Engineer: The target is a response regulator transcription factor from Bacteroidota, possibly a single domain of it: MSIKILYVEDELSLGKIVKESLQRRGFEVLLERDGANVLPLFREENPTVCVLDVMLPNKDGFEIAEEIRAINPQVPILFLTAKTQTEDLVKGFTLGGNDYIRKPFSMEELIVRIDNVLRSASHT

The starting design is an 80-residue minibinder: SYLDLSLEELIEVVKYLAEKGSQVGEALAYLLKERIRDGESEDEIREDVFKSFKDYLGEDASDEETVAYLEYVLEEARKQ

Here is the predicted structure of the unmutated complex.
Amino acid sequence: MSIKILYVEDELSLGKIVKESLQRRGFEVLLERDGANVLPLFREENPTVCVLDVMLPNKDGFEIAEEIRAINPQVPILFLTAKTQTEDLVKGFTLGGNDYIRKPFSMEELIVRIDNVLRSASHT
Amino acid sequence: SYLDLSLEELIEVVKYLAEKGSQVGEALAYLLKERIRDGESEDEIREDVFKSFKDYLGEDASDEETVAYLEYVLEEARKQ
């Protein structure tokens, strides 16, 4: 079975490109554009890792992460965040984030970070 | 014909956008490199890149608008 990624990104073009690149690396990718649909999709699909854009219309990625943690305290969560403020990143850790990538990011960095959180989650 | 741009010209566009900080440009540059390395058809790659930019411009973008955008960016890239 492939690793299943829940990828939350509202921008269609970027979402499709990132999804294709990750799928070429052997991941199964569930692309969701609407924050309101994320929790139902998480429950239905039980993904192995979540990649959440923090800056979404209507519901931010931190709110989504909090909802996921109420259901699953251990699933790895990786945030994609626009910039730089340490206090926002500390708040994300408090809400259960495992790692952060600043935008703009390279695909090489994204893939390495996904692999890293997956390795950390599989230790035990 | 809307797909007159060569794969090499599309690579110039994508690299230029990536250099300017475009997230879509960076993601496409990575994807193109992988597809070329894997020996995929140039025509398929060209078509998929074109569709990616059409999607980027908006769900209702025409092929003609997409070509005009790509030609504009190519011209800007070549001013470097």

What does the site look like?

Analyst: Binder helix 2 lies across a hydrophobic patch that includes target Leu14, Ile17, Pro104, Phe105 and Met107. Around it are the target's charged Lys16, Glu20, Arg24, Arg25 and Glu108. Binder helix 3 adds contacts at target Ser13 and Lys16. Every structure and effect described here is computed rather than measured.

Engineer: The first trial changes binder leucine 28 to valine. Is that a tighter or a looser binder than the start?

Analyst: Far looser, by prediction. Leu28 rests against target Ile17, while the valine variant has no reliable placement on the target. The shorter, branched side chain may fit that hydrophobic contact poorly.

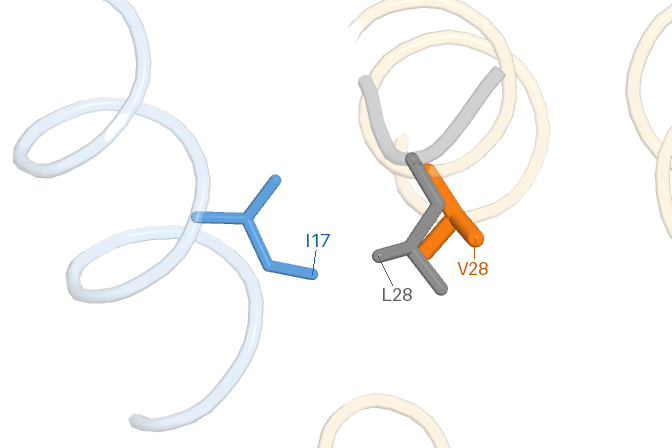
Leucine 28 to valine beside target Ile17, with the old side chain gray, the new one orange and target residues blue. In every panel, a dashed line is a polar contact in that particular model; the text goes by what most predictions agree on, which may be fewer bonds.

Engineer: If we change serine 52 to glutamine, should we expect the binder to improve?

Analyst: No, expect a decline. Ser52, in helix 3, makes a backbone hydrogen bond with target Ser13. Glutamine instead leans on target Ile17, and binder Asp55 also loses touch with Ser13. The extra bulk may shift this helix.

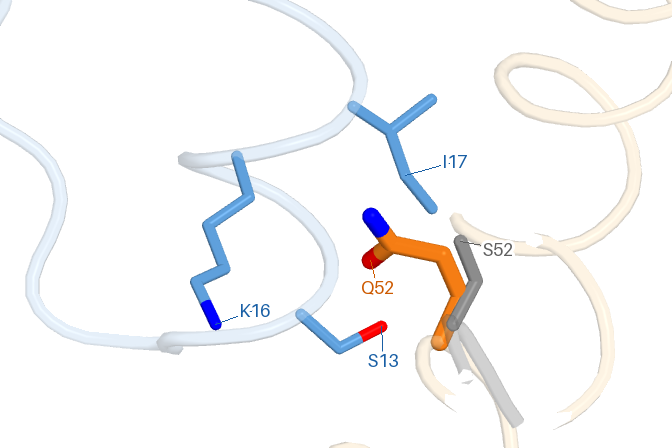
Serine 52 to glutamine, with target Ser13, Lys16 and Ile17.

Engineer: In which direction does leucine 28 to isoleucine push binding?

Analyst: Downward, in the prediction. Isoleucine still meets target Ile17, and binder Glu34 gains a hydrogen bond to target Ser21. But binder Val24 and Ser52 lose their contacts with target Leu14 and Ser13, respectively. Branching nearer the backbone perhaps changes how the helix sits.

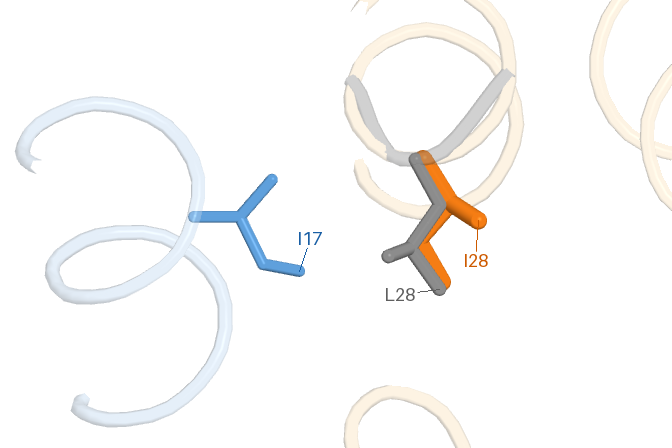
Leucine 28 to isoleucine, with target Ile17.

Engineer: Would the binder be expected to bind better or worse after arginine 35 to asparagine?

Analyst: Much worse, as modelled. Arg35, in helix 2, forms a salt bridge with target Glu20 and lies near target Arg24. With asparagine, no convincing complex emerges, possibly because it is too short to reach this edge of the site.

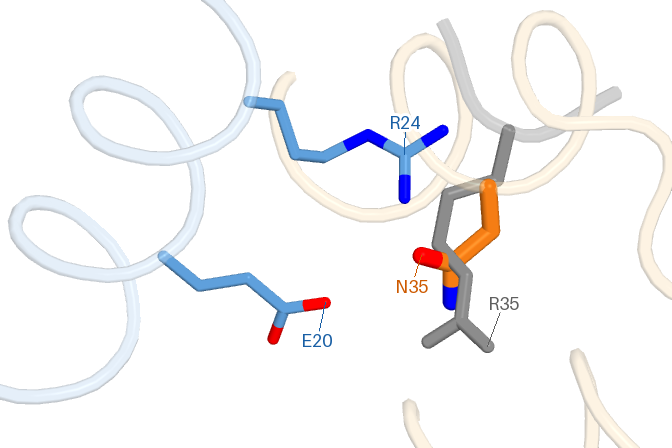
Arginine 35 to asparagine, overlaid on the earlier design's pose, with target Glu20 and Arg24.

Engineer: Is weaker binding predicted with leucine 31 to serine?

Analyst: Yes, weaker binding is predicted. Leu31, midway along helix 2, covers target Ile17 and Glu20, whereas serine only grazes target Ser21. A new salt bridge between binder Lys33 and target Glu108 apparently cannot make up for the lost nonpolar packing.

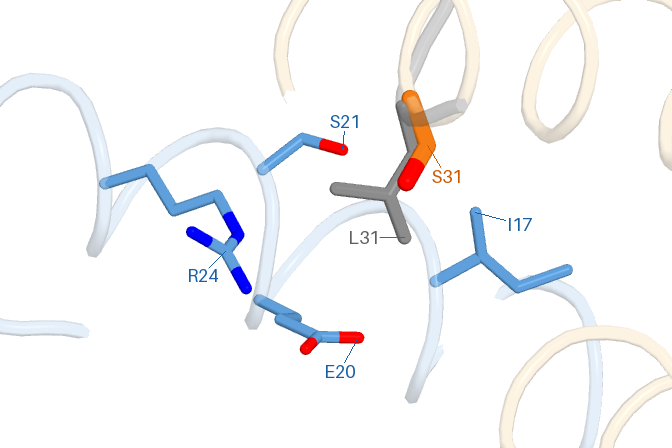
Leucine 31 to serine, with target Ile17, Glu20, Ser21 and Arg24.

Engineer: Does glutamine 23 to histidine give a tighter or a looser binder?

Analyst: A far looser one is predicted. Gln23, early in helix 2, nestles against target Leu14, Pro104 and Phe105 and hydrogen bonds to the Phe105 backbone. The histidine variant cannot be placed with confidence. A rigid ring probably cannot reproduce the flexible amide's geometry.

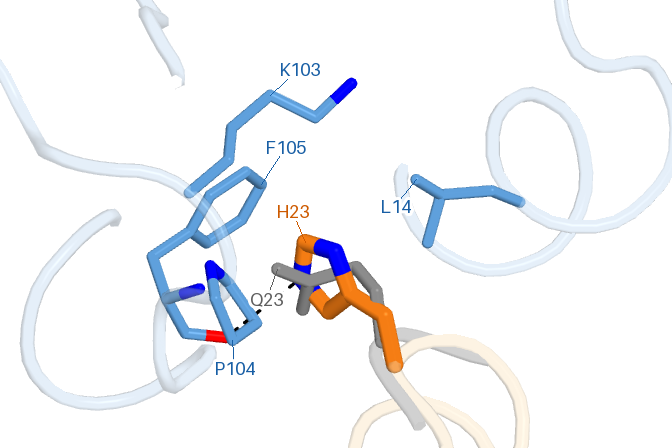
Glutamine 23 to histidine, with target Leu14, Lys103, Pro104 and Phe105.

Engineer: Should we expect an improvement from glutamate 40 to lysine?

Analyst: No, expect a steep decline. Glu40, in a binder loop, forms a salt bridge with target Arg24. Lysine leaves the binding mode uncertain, plausibly because it turns attraction into repulsion.

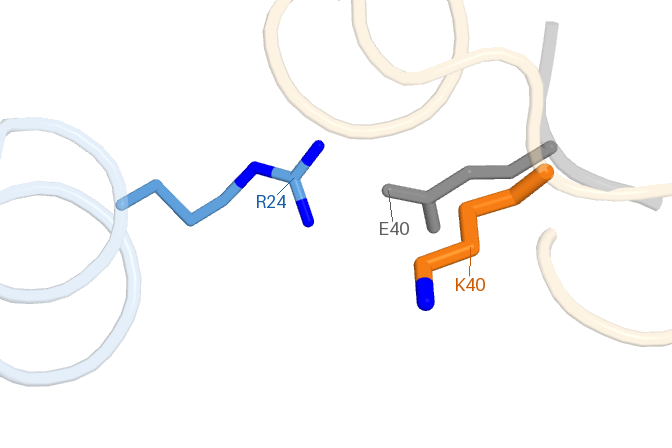
Glutamate 40 to lysine, overlaid on the earlier design's pose, with target Arg24.

Engineer: Which way does glutamate 40 to alanine push binding?

Analyst: Sharply downward, as computed. Alanine cannot pair with target Arg24, and again there is no dependable complex. Since it adds no positive charge, losing the acid seems enough to do the damage.

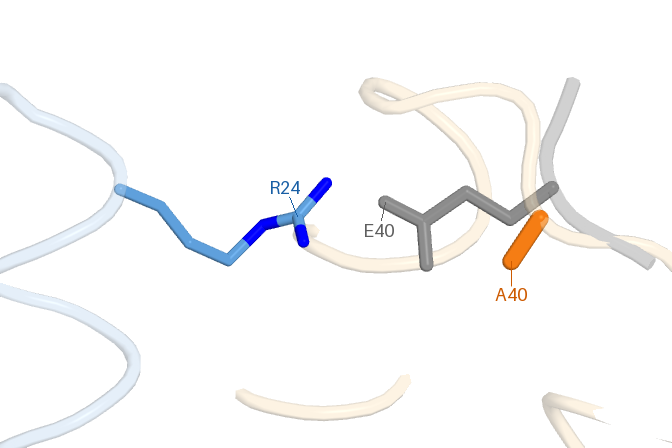
Glutamate 40 to alanine, overlaid on the earlier design's pose, with target Arg24.

Engineer: Would binding be better or worse after tyrosine 30 to leucine?

Analyst: Much worse, by prediction. From helix 2, Tyr30 spans target Ser21, Met107, Glu108 and Ile111 and hydrogen bonds to target Arg25. The leucine variant finds no clear position. Leucine has neither the broad ring nor the hydroxyl, which may be part of the reason.

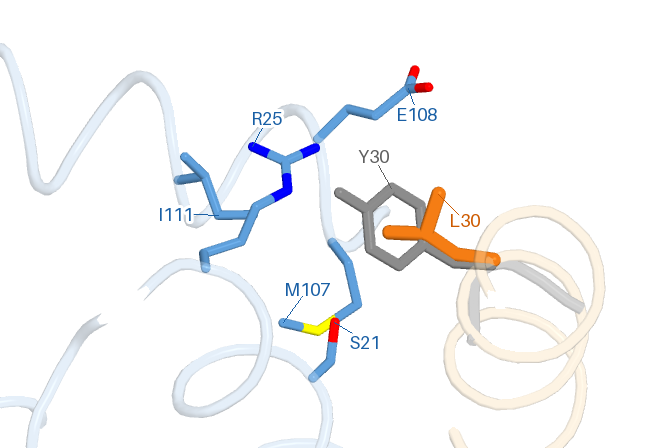
Tyrosine 30 to leucine, with target Ser21, Arg25, Met107, Glu108 and Ile111.

Engineer: Is the arginine 35 to threonine variant expected to bind less well?

Analyst: Yes, far weaker binding is expected. Arginine reaches target Glu20, but with threonine the whole arrangement becomes uncertain. As with asparagine, a short polar side chain seems a poor match here.

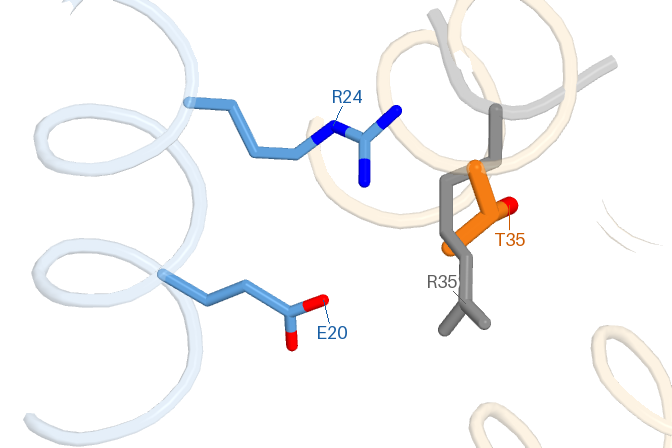
Arginine 35 to threonine, overlaid on the earlier design's pose, with target Glu20 and Arg24.

Engineer: Is the tyrosine 30 to isoleucine variant tighter or looser?

Analyst: Far looser, as modelled. Tyrosine's contacts around target Met107 and Arg25 give way to no trustworthy interface. Taken with leucine, this suggests that hydrophobic bulk alone cannot stand in for the ring and hydroxyl.

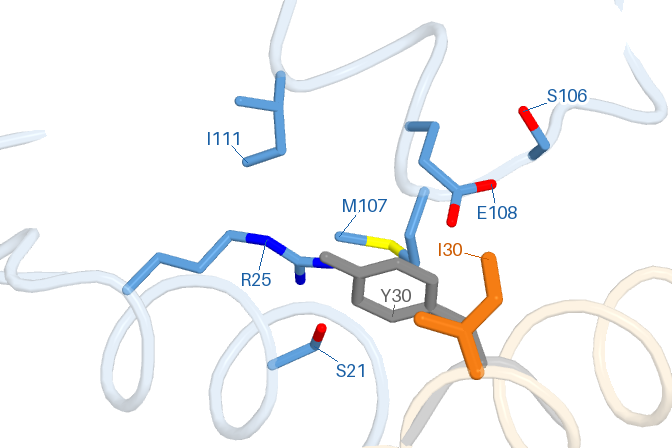
Tyrosine 30 to isoleucine, with target Ser21, Arg25, Ser106, Met107, Glu108 and Ile111.

Engineer: If we introduce tyrosine 30 to serine, should the binder improve?

Analyst: No, expect a decline. Of tyrosine's target partners, serine retains only Met107, which likely accounts for the loss. The drop is smaller than with leucine or isoleucine, and the contacts don't say why. The start remains the best design so far.

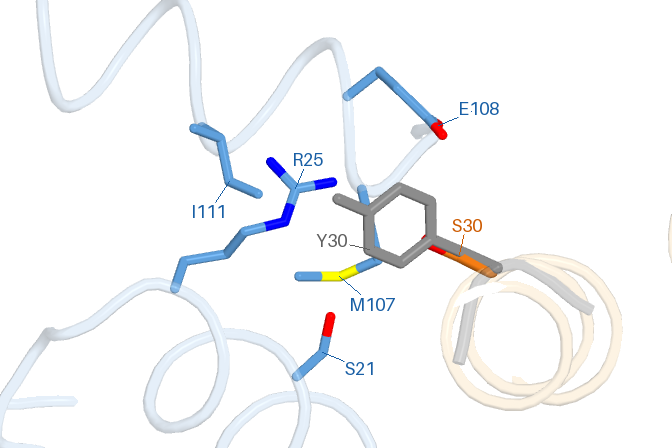
Tyrosine 30 to serine, with target Ser21, Arg25, Met107, Glu108 and Ile111.

Engineer: In which direction does glutamate 71 to tyrosine push binding?

Analyst: Upward, in the prediction, so Tyr71 is carried forward. This position is in binder helix 4, and neither side chain makes a consistent contact with the target. The effect may be indirect, and the contacts don't explain it.

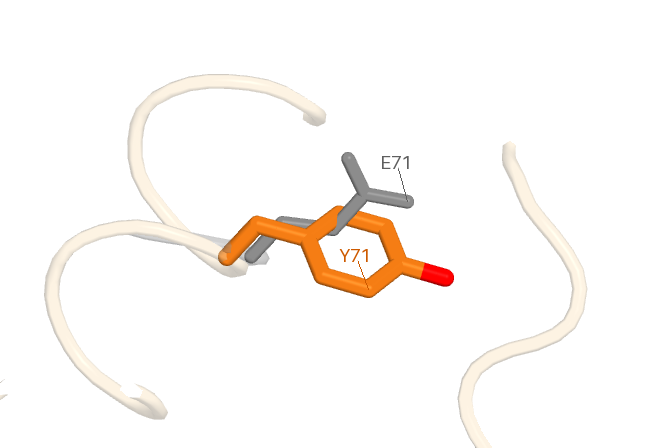
Glutamate 71 to tyrosine, with no target residue close enough to be drawn.

Engineer: Would that design be expected to bind better or worse after arginine 35 to methionine?

Analyst: Neither; predicted binding is similar, and Arg35 stays. Methionine gives up the salt bridge to target Glu20 but lies against target Arg24 without a like charge. Binder Leu31 and Glu34 pick up contacts with target Ser21 as binder Tyr30 leaves it, and binder Ser52 loses its hydrogen bond. Given the asparagine and threonine trials, length seems to matter more than charge at position 35.

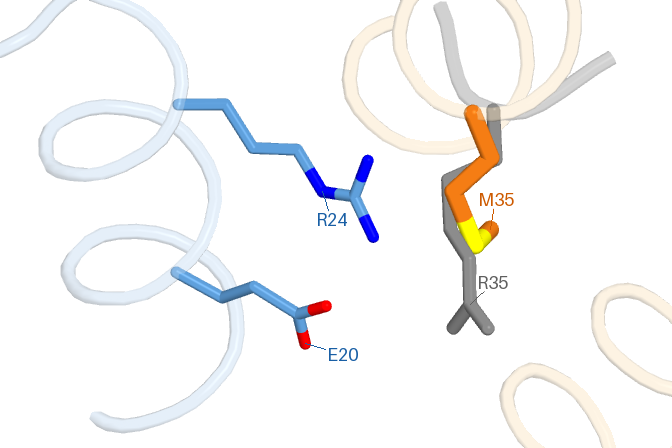
Arginine 35 to methionine, with target Glu20 and Arg24.

Engineer: Is the leucine 28 to lysine variant predicted to bind less well than the best design so far?

Analyst: Yes, much weaker binding is predicted. The substitution puts a charge where leucine meets target Ile17, and no credible docking remains. Burying that charge is probably costly, at a position where even valine and isoleucine fall short.

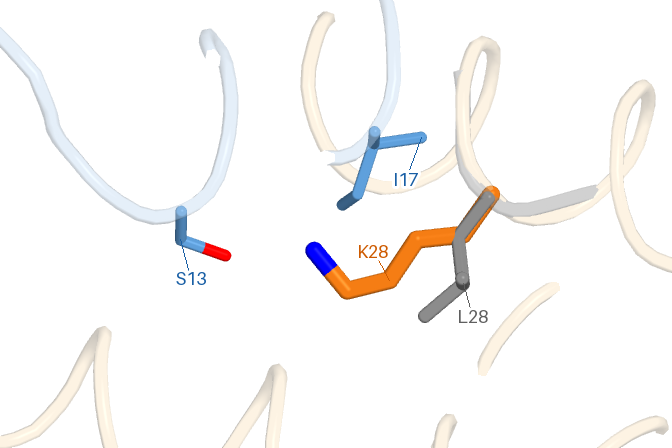
Leucine 28 to lysine, overlaid on the earlier design's pose, with target Ser13 and Ile17.

Engineer: Does glutamate 40 to aspartate make the binder tighter or looser?

Analyst: Tighter, as computed, and Asp40 joins Tyr71 in the best design so far. The salt bridge with target Arg24 survives, and binder Glu59 regains contacts it has in the starting design, touching target Leu12 and pairing with target Arg33. The shorter acid may hold the same charge pair in a more favorable geometry.

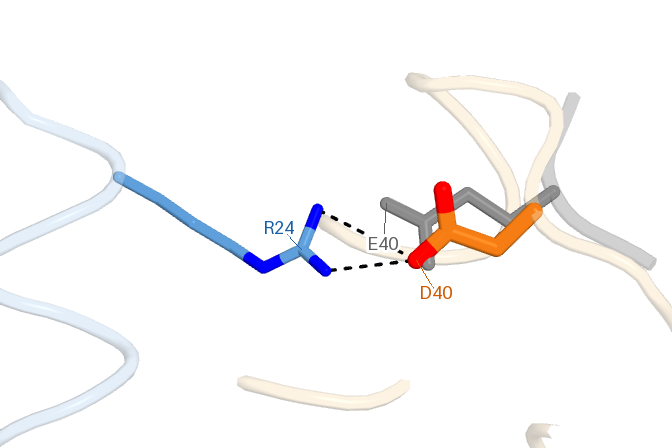
Glutamate 40 to aspartate, with target Arg24.

Engineer: If we add glutamate 26 to methionine, should we expect an improvement?

Analyst: Yes, improvement is expected, and Met26 is kept. Glu26, in helix 2, touches only target Ser106, while methionine extends across target Pro104, Phe105 and Ser106. A flexible nonpolar chain plausibly suits the rings of that loop. The gain comes even though binder Val24 loses its packing against target Leu14 and the binder's Glu59 contacts disappear again.

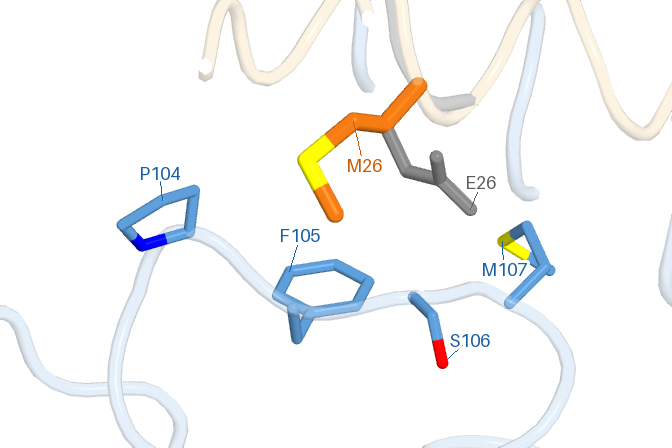
Glutamate 26 to methionine, with target Pro104, Phe105, Ser106 and Met107.

Engineer: Which way does binder valine 24 to lysine push binding?

Analyst: Steeply downward, by prediction. Val24, in helix 2, only brushes target Glu11, Ser13, Leu14 and Ile17, yet the lysine variant has no well-defined place on the target. There may be no room for a long, charged side chain so near the hydrophobic patch.

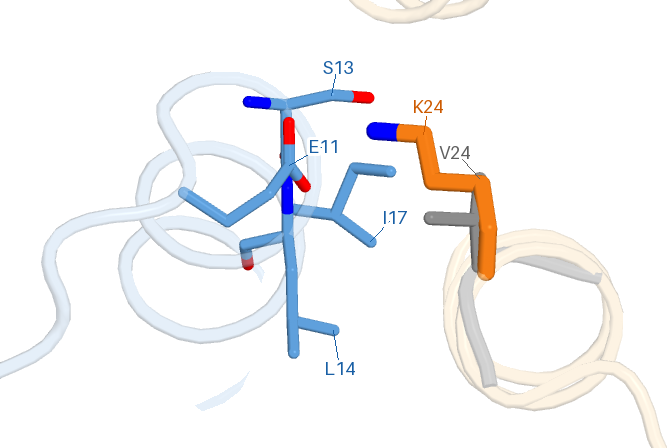
Valine 24 to lysine, overlaid on the earlier design's pose, with target Glu11, Ser13, Leu14 and Ile17.

Engineer: Would the binder do better or worse after glutamine 23 to threonine?

Analyst: Much worse, as modelled. Threonine still touches target Leu14, Pro104 and Phe105, but the hydrogen bond to the Phe105 backbone is gone. Added packing of binder Val24 on target Leu14 and binder Ala27 on target Met107 does not compensate. That points to the hydrogen bond as glutamine's key contribution.

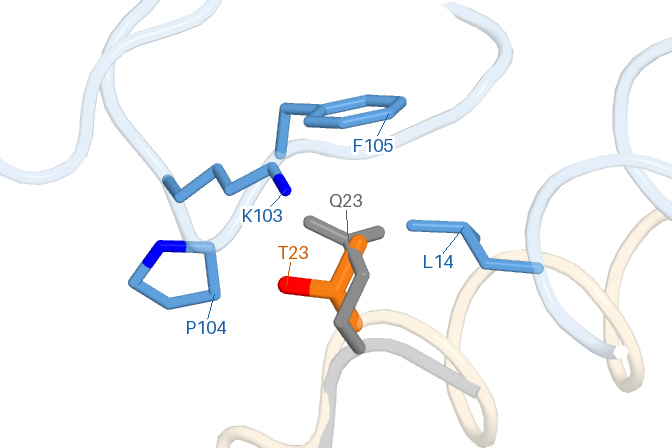
Glutamine 23 to threonine, with target Leu14, Lys103, Pro104 and Phe105.

Engineer: Which design is best overall?

Analyst: The one combining glutamate 71 to tyrosine, glutamate 40 to aspartate and glutamate 26 to methionine. It has a confidently modelled interface and is predicted to bind far better than the start. Its sequence is: SYLDLSLEELIEVVKYLAEKGSQVGMALAYLLKERIRDGDSEDEIREDVFKSFKDYLGEDASDEETVAYLYYVLEEARKQ

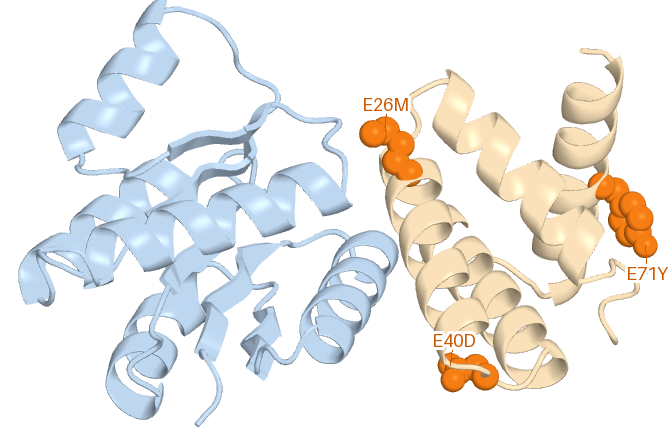
The whole final complex, with the target pale blue, the binder pale orange and the side chains that differ from the start as orange spheres.

Engineer: What does this target want from a binder?

Analyst: The predictions favor a closely fitted helix 2. On the binder, that means Gln23 to hydrogen bond with the target's Phe105 backbone, nonpolar Met26 along the same loop, and leucines at 28 and 31 over target Ile17. Binder Tyr30 supplies a ring against target Met107 and Ile111, plus a hydrogen bond to target Arg25.

At the rim, they favor an acid at binder position 40, preferably aspartate, which joins binder Asp38 in pairing with target Arg24. Binder position 35 seems to need length, with arginine and methionine doing about equally well. The binder's Ser52 is preferred to glutamine beside target Ser13, and its Tyr71 helps for reasons that remain unclear.

The binder substitutions they disfavor are lysine at 24 or 28, valine or isoleucine at 28, short polar residues at 31 or 35, loss of the acid at 40, and every replacement tried for Gln23 or Tyr30.